A binder for this site on inositol-tetrakisphosphate 1-kinase from Mucorales has to handle two kinds of surface at once. The target's helices expose hydrophobic side chains among charged ones, while the neighboring loops are rich in aspartate. The problem is to cover the greasy parts without stripping water from polar groups that get no partner in return.

The target sequence: MSHDIKTVGLIFTRKKIERSGFIGLEDYAIKRNIRIIHIDLSIPIEKQGNLDLIVHKMTDLVAKIERGDTEAAKLYQRFITYSKEHPQVIIIDAWPNIEKVLDRMLLYHHTKLCAAKDVIGGKPLFHVPKSIALDSIKDWRNDMEITFPTMCKRRTACSSTEAHQMTLIPSAQGMSQMEQYVKDDAVMLQEFIQHDGVIVKVYVADGQISASTRPSFKNLDHHGDVVHFDSQTLPKSFEIKTELSHDLDRVFLRSDPTDIHLYKESVLDTSRLQKIADSLHRQLGLTFFGFDVLLQSHTNAYFVVDVNYFPSFKNVENFHSMFVDILEKRLTVATAPAPFS

The starting design, a 92-residue minibinder: MTEAEREIAFAKEQQARLPEMSEAEMQALLRELLRYFRARARREGPGSRRGRNGARVASMAEEGLELFRDYKLPMILKKRIVRRILRAVRFG

Co-folded model of the target and the binder:
């Protein structure tokens, strides 16, 4: 009989529990003396058990509060009040660190700081594509220095369906088509790095990385109409049967007859990806995150184009063991409270 | 310059200042927007686009003030609330 069972609360939506690699976690964790419970913020947290640690993804509340949802604000306040009143409870991750990834321009600035600091052998460890912000697409002017092709992303990085909608803009002519897709929303325009149709997805769990390649956009010219798409619907393997829109199908690398993905994998430097992950961890202070790397066409220069807070770890081998190892480590570290005073 | 043009110019000015605004400055801005757009909604009436839009902006400003008063929101969210309201002023 174990005498040292620790209790860990998860604050995730049911949908995210089902899609994030947590299925079966409770049964695994109890064998290692950790009891997992799911916290319902509509009920006082104190009434749901004595907690030693909380892991959360409360980013859904951000978009609702921004739109004036007082019920969402109430749930947020309940969590913040609880964490202040129970400073002995470990929080993964502290809210100020999560704030760094809620705004794509704020994230861009943090990522640029990492790129400026980390130089190896006289060369940057990685690059960040030039990005600019517009409070509205209607604020764009022809005299703005924008590199085309460019990718238009919402400035909000998470917590809404619009955050995953993106538009590829081949040339300045395409800017006139953008109002219908982004309306009055604030956007970030990010230089499109030519990358031979292969993207590298890197998952980070407390410094441990898992990387894989996926299909992406072909190298583009400076012609044609804009391409609007939802990043969450993009194919995840080259052997896809998912139907794409006509416009997306023309620019997305669906099949790989020359095995460019195998070449990109063969030149991928895992040690370098680890150093990039470590640099981002130091800057952001996030335990669970992912980032996207493009290997630039012809040079294979490393470009970090996105960072995602707590992506799905569903396909990461040994996630349950890795997750519980992290919990055990954090629970044994003496008095390392959240950065709130 | 038209009233609409003055309103848009004001909102653009406030958007440029927003990164440096304190909470007190944001609250003062929201109170001014509430007063102004409530009066505009009254003058224009519910049958006009400007009247309905004025009422919407006033409602958003009032909701923002309630959120600032009743909850301890982080500054990034407070600024996003204000930015959303200023976009509604510009683009109706």
């Amino acid at each position: 009989m174990s005498h040292d069972i620790k209790t860990v609360g998860l604050i995730f939506t049911r949908k995210k529990i089902e899609r994030s690699g947590f299925i079966g976690l409770e049964d695994y964790a109890i064998k290692r003396n950790i009891r997992i419970i799911h916290i319902d913020l509509s009920i006082p947290i104190e009434k749901q058990g004595n907690l030693d640690l909380i892991v959360h993804k409360m980013t859904d509340l951000v978009a609702k509060i921004e739109r004036g949802d007082t019920e969402a604000a109430k749930l947020y306040q309940r969590f913040i009040t609880y964490s202040k009143e129970h400073p002995q409870v470990i929080i993964i991750d502290a809210w100020p660190n999560i704030e760094k990834v809620l705004d794509r321009m704020l994230l861009y600035h943090h990522t640029k700081l990492c790129a400026a600091k980390d130089v190896i052998g006289g060369k940057p460890l990685f690059h960040v594509p030039k990005s600019i912000a517009l409070d509205s697409i209607k604020d764009w002017r022809n005299d703005m220095e924008i590199t085309f092709p460019t990718m238009c992303k919402r400035r909000t990085a998470c917590s809404s369906t619009e955050a995953h909608q993106m538009t590829l803009i081949p040339s300045a002519q395409g800017m006139s088509q953008m109002e219908q897709y982004v309306k009055d929303d604030a956007v970030m325009l990010q230089e499109f790095i030519q990358h031979d149709g292969v993207i590298v997805k890197v998952y980070v769990a407390d410094g441990q990385i898992s990387a894989s390649t996926r299909p992406s956009f072909k190298n583009l010219d400076h012609h044609g109409d804009v391409v609007h798409f939802d990043s969450q619907t993009l194919p995840k393997s080259f052997e896809i049967k998912t139907e794409l829109s006509h416009d997306l199908d023309r620019v997305f690398l669906r099949s790989d007859p020359t095995d460019i993905h195998l070449y990109k994998e063969s030149v991928l430097d895992t040690s370098r990806l680890q150093k990039i992950a470590d640099s981002l961890h130091r800057q952001l202070g996030l335990t669970f995150f992912g980032f996207d790397v493009l290997l630039q066409s012809h040079t294979n220069a490393y470009f970090v184009v996105d960072v995602n807070y707590f992506p799905s770890f569903k396909n990461v081998e040994n996630f349950h063991s890795m997750f519980v190892d992290i919990l055990e480590k954090r629970l044994t570290v003496a008095t390392a409270p959240a950065p709130f005073s | 310059m038209t009233e609409a043009e003055r309103e848009i110019a004001f909102a653009k000015e406030q958007q440029a200042r927003l990164p440096e605004m304190s909470e007190a400055e944001m609250q003062a801005l929201l109170r001014e927007l509430l007063r102004y757009f409530r009066a505009r909604a009254r003058r224009e009436g519910p049958g006009s686009r400007r009247g309905r839009n004025g009422a919407r902006v006033a409602s958003m400003a009032e909701e923002g003030l309630e959120l600032f008063r009743d909850y301890k929101l982080p500054m990034i969210l407070k600024k996003r609330i204000v930015r959303r309201i200023l976009r509604a002023v510009r683009f109706g």

All structures and binding changes here come from computer prediction, not from experiment. Each variant is ranked against the incumbent, the best design so far, and its edit is carried forward only if it scores higher.

The first design makes Y71W in the loop between the binder's third and fourth helices, where Tyr71 rests against the target's Ala73, Lys74 and Gln77. It scores below the starting design. No reliable placement emerges for the tryptophan, so contacts cannot explain the loss, though the larger ring may simply fit poorly.

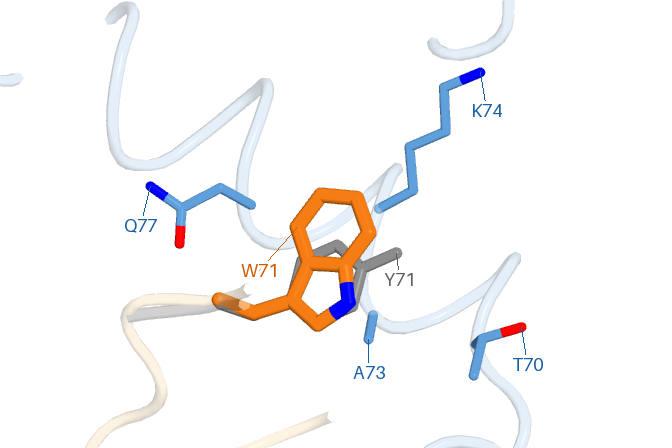
Y71W, with the old side chain in gray, the new one in orange and the target's Thr70, Ala73, Lys74 and Gln77 in blue. These views use one predicted model apiece and draw its polar contacts as dashes; the discussion ignores those that don't recur across predictions.

F91Y adds a hydroxyl near the end of the binder's fourth helix, where Phe91 lies against the target's Ser136, Lys138 and Asp184. Predicted binding is essentially unchanged. Tyrosine keeps the same neighbors, and its hydroxyl appears to add nothing useful.

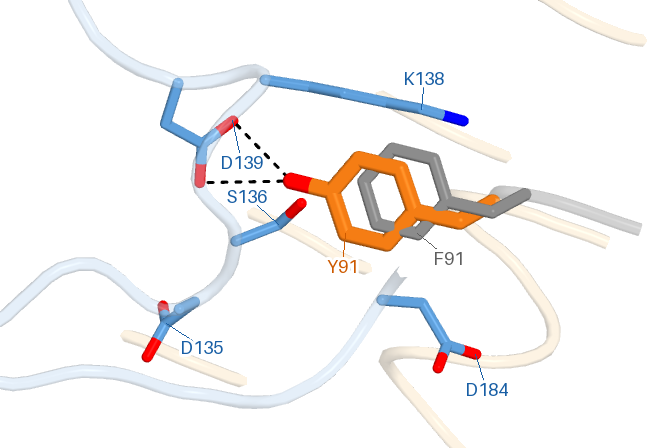
F91Y beside the target's Ser136, Lys138 and Asp184.

One turn back along that helix, R87N replaces an arginine that hydrogen-bonds to the backbone of the target's Asp184. Computed binding goes up sharply, and this design becomes the incumbent. Asn87 bonds to the backbones of both Asp135 and Asp184 and nestles against the latter, while the binder's Arg56 gains a salt bridge to Asp184. The short amide probably suits the space between these loops, and may leave room for Arg56 to supply the positive charge.

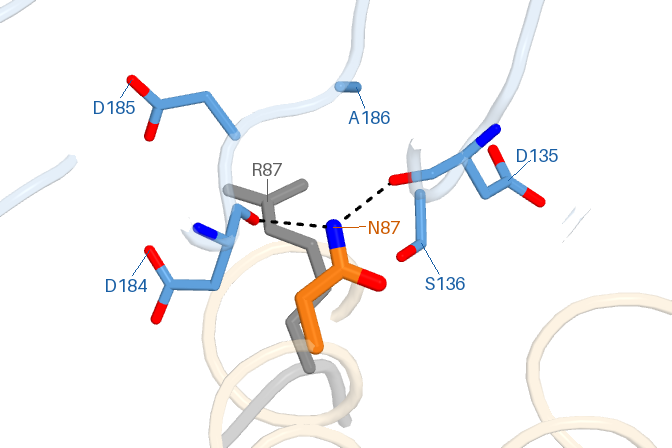
R87N among the target's Asp135, Asp184 and Asp185.

R90Y, also on the fourth helix, exchanges an arginine salt-bridged to the target's Asp139 for an aromatic ring. The design is predicted to bind worse. Tyr90 touches the target's Ser136, Lys138 and Asp139, but that contact apparently cannot replace the charge pair, even with the binder's Lys12 now bridging to Asp139.

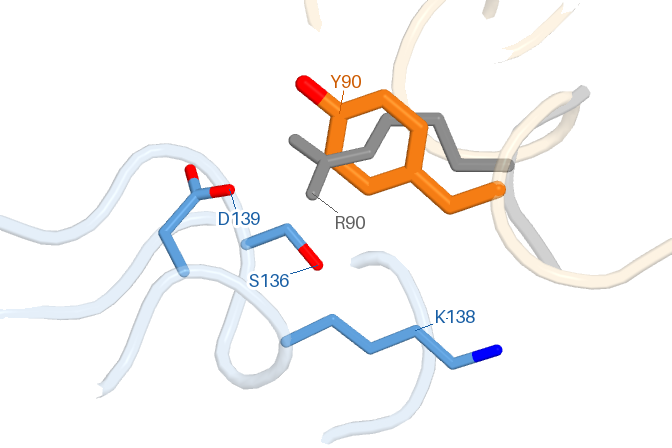
R90Y with the target's Ser136, Lys138 and Asp139.

R80Y alters a residue earlier in the same helix. Arg80 forms a salt bridge with the target's Glu66 and hydrogen-bonds to Thr156 and the backbone of Leu102. Predicted binding is greatly reduced. Tyrosine keeps the Leu102 bond and lies against Glu66, Asp103 and Thr156, but the salt bridge and the Thr156 bond disappear, as does the bridge made by the binder's Arg56. Filling this acidic spot seems to be no substitute for matching its charge.

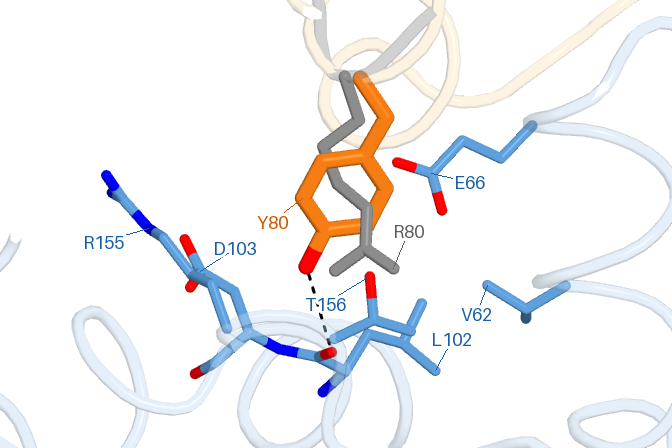
R80Y surrounded by the target's Glu66, Leu102, Asp103 and Thr156.

F91A removes the binder ring that, in the incumbent, touches the target's Lys138, Glu179, Lys183 and Asp184. The two designs score about level. Alanine only grazes Lys138 and Asp184, which suggests that the ring gains little from these charged neighbors.

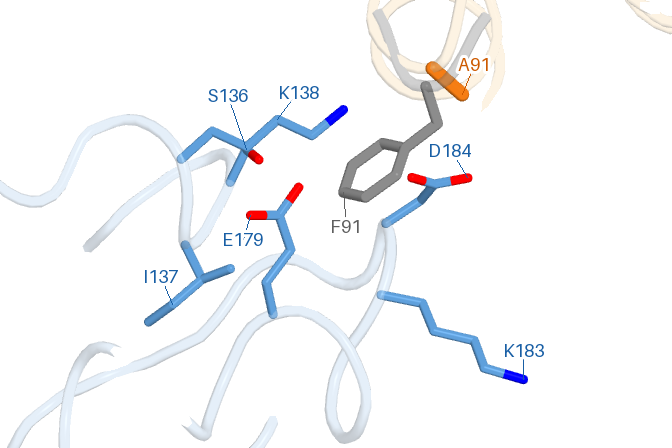
F91A near the target's Lys138, Glu179, Lys183 and Asp184.

R90K keeps the positive charge with which the binder's Arg90 pairs with the target's Asp139. Computed binding goes down. Lysine still makes the salt bridge and adds a backbone hydrogen bond to the target's Lys138, so the contacts do not account for the drop. Since tyrosine also falls short, arginine's broad, charged guanidinium group may be what matters.

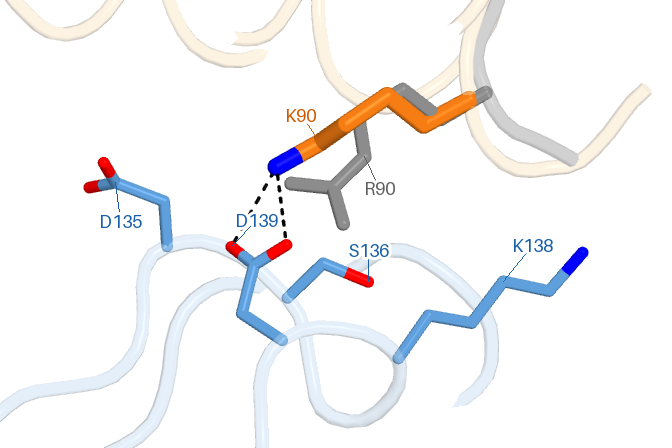
R90K facing the target's Lys138 and Asp139.

R84I changes a fourth-helix arginine in mixed surroundings, salt-bridged to the target's Asp185 but pressed against its like-charged Arg67. This design scores below the incumbent. Ile84 touches the target's Glu66 instead, and both the Asp185 bridge and the one from the binder's Arg56 are gone. Those losses plausibly outweigh any relief from repulsion.

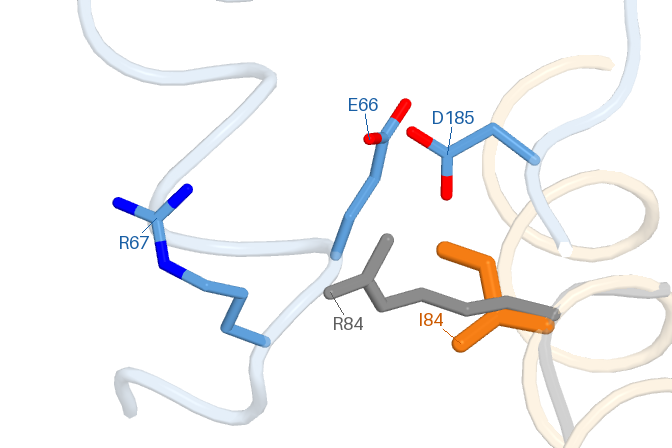
R84I with the target's Glu66, Arg67 and Asp185.

K72E reverses a charge in the binder's loop, where Lys72 makes a backbone hydrogen bond to the target's Gln77. Predicted binding is improved, and the new incumbent carries K72E/R87N. Glu72 makes backbone hydrogen bonds to the target's Tyr76 and Gln77, engages Gln77 through its side chain too, and forms a salt bridge with the target's Lys84. A negative charge likely helps fasten the loop where a positive one had no partner.

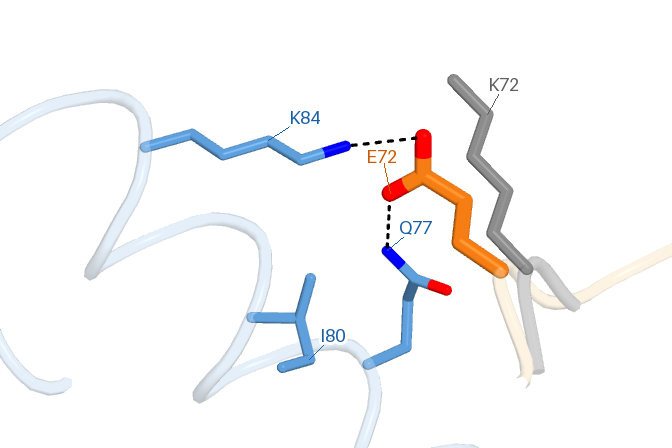
K72E alongside the target's Gln77, Ile80 and Lys84.

L67E puts a glutamate on the binder's third helix, where Leu67 covers the target's Ile65, Gly68 and Thr70. The design is predicted to bind far worse. Glu67 finds no lasting contact, and the binder's Tyr71 slips away from the target's Lys74 and Gln77. A carboxylate is probably a poor cover for this largely nonpolar patch.

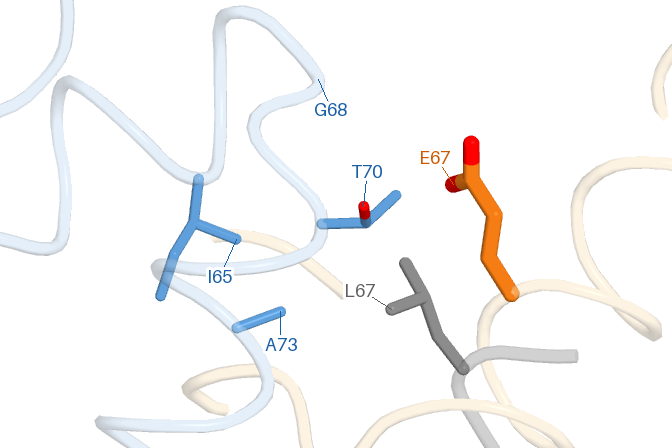
L67E opposite the target's Ile65, Gly68 and Thr70.

F91A returns on the K72E/R87N background, in which Phe91 leans on the target's Glu179, Lys183 and Asp184. Computed binding holds roughly steady. Alanine again just brushes Lys138 and Asp184, supporting the view that the ring is dispensable.

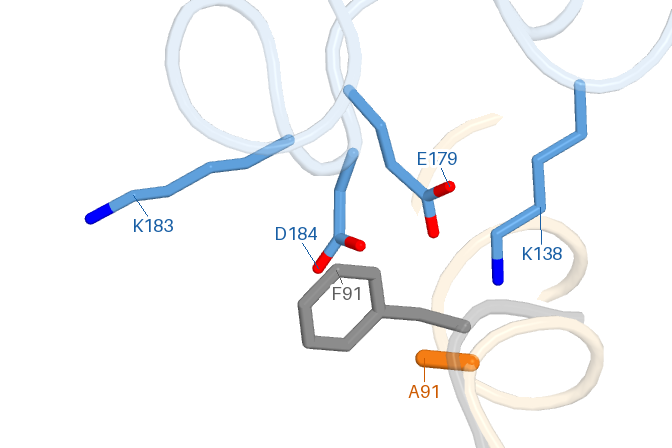
F91A with the target's Lys138, Glu179, Lys183 and Asp184.

L67S tries a small, neutral side chain in place of the binder leucine that meets the target's Ile65, Gly68 and Thr70. Predicted binding is reduced. Serine, like glutamate, keeps no stable hold on the target. Lost hydrophobic contact could explain both results, with charge perhaps adding to glutamate's larger penalty.

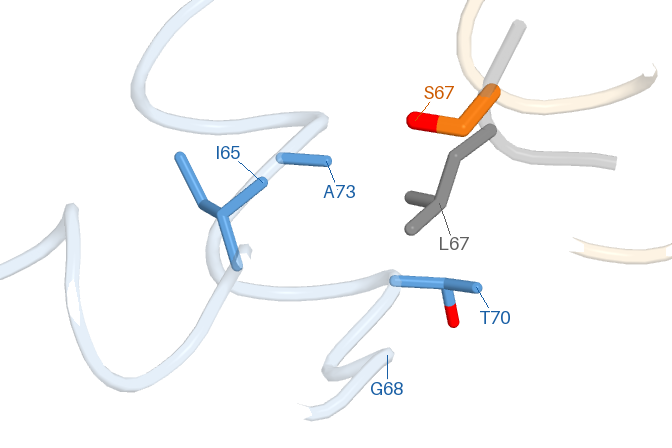
L67S by the target's Ile65, Gly68 and Thr70.

P74L replaces a proline in the binder's loop that sits against the target's Tyr76 and Glu99. It scores about the same as the incumbent. Leu74 contacts the target's Trp95 and Glu99, and the binder's Met75 and Ile76 gain backbone hydrogen bonds to Glu99. However, the binder's Leu67 loses part of its footing and Arg56 its salt bridge, so gains and losses may cancel.

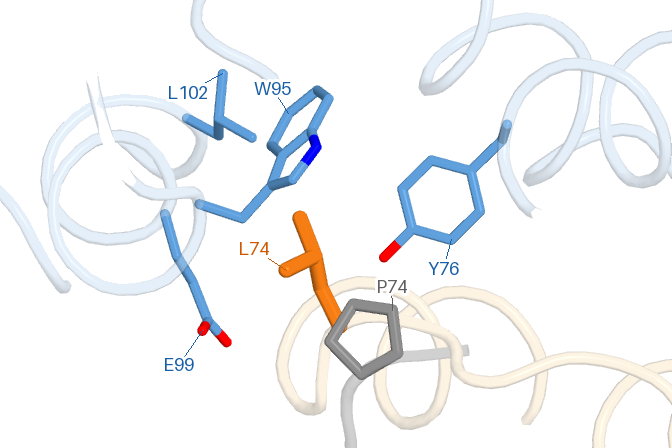
P74L among the target's Tyr76, Trp95 and Glu99.

E63T shortens and neutralizes a third-helix glutamate that only skims the target's Arg67 and Gly68. The design scores above the incumbent and takes its place. Thr63 settles onto Gly68, which the binder's Leu67 gives up. Farther away, the binder's Arg83 trades its salt bridge with the target's Asp135 for close contact with Asp135 and Ala186. Compact threonine may fit well over the backbone that glycine leaves exposed, though these mixed shifts leave the cause uncertain.

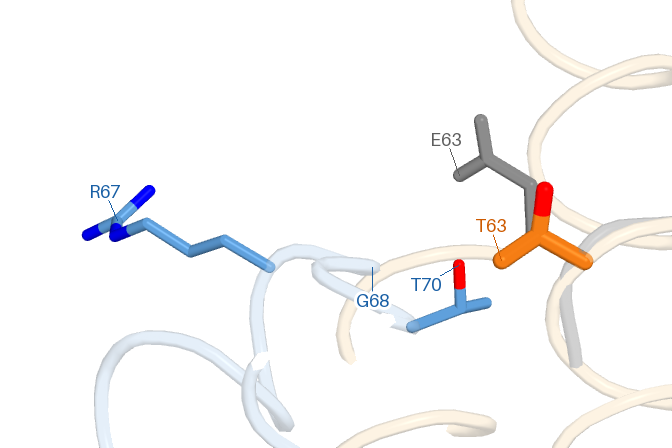
E63T next to the target's Arg67, Gly68 and Thr70.

A88H enlarges a fourth-helix alanine that scarcely reaches the target's Asp184. Predicted binding is about the same. Histidine makes no persistent contact, suggesting that this position lies at the margin of the interface.

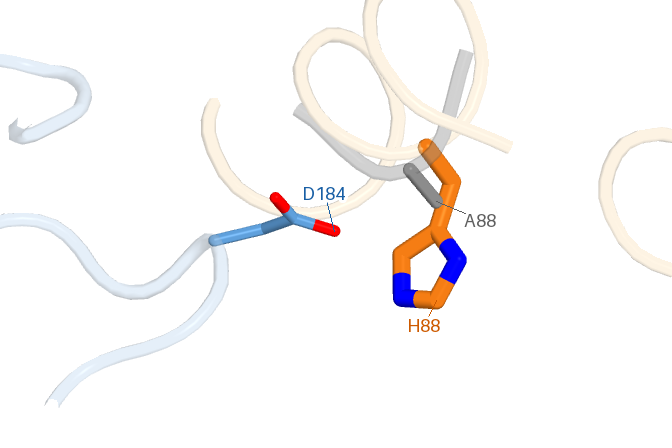
A88H and the target's Asp184.

The top-ranked design of the series carries E63T/K72E/R87N. It is predicted to bind far better than the start, and its interface is modelled with confidence.

Its sequence: MTEAEREIAFAKEQQARLPEMSEAEMQALLRELLRYFRARARREGPGSRRGRNGARVASMAETGLELFRDYELPMILKKRIVRRILNAVRFG

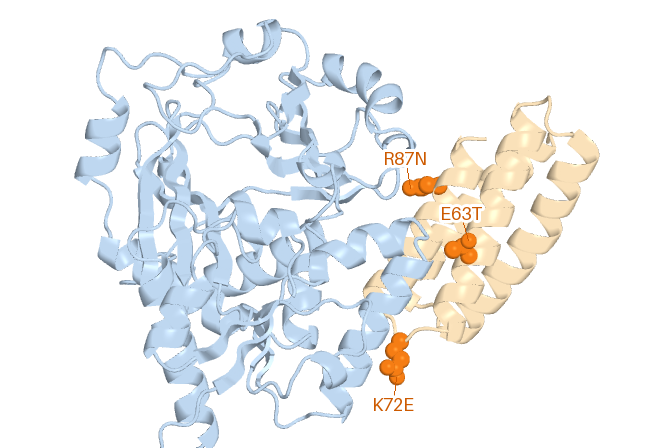
The whole complex, with the target in pale blue, the binder in pale orange and the side chains of E63T/K72E/R87N as orange spheres.

Against the target's helices, the predictions favor a binder with hydrophobic Leu67 over the target's Ile65, compact Thr63 on its Gly68, and a loop offering Tyr71 and acidic Glu72 to the stretch from Ala73 to Lys84. The binder's Leu73, Leu77 and Ile81 also line this side, although no design tests them. Along the fourth helix, they favor a short amide at position 87 for bonding to the target's backbone, with arginines at 80, 84 and 90. Of those arginines, Arg80, paired with the target's Glu66, shows the largest predicted loss on replacement.

The predictions argue against a polar or acidic residue at binder position 67, tryptophan at 71, and trading those arginines for uncharged bulk, and even lysine falls short at 90. Positions 74, 88 and 91 tolerate the substitutions tried but gain nothing from them.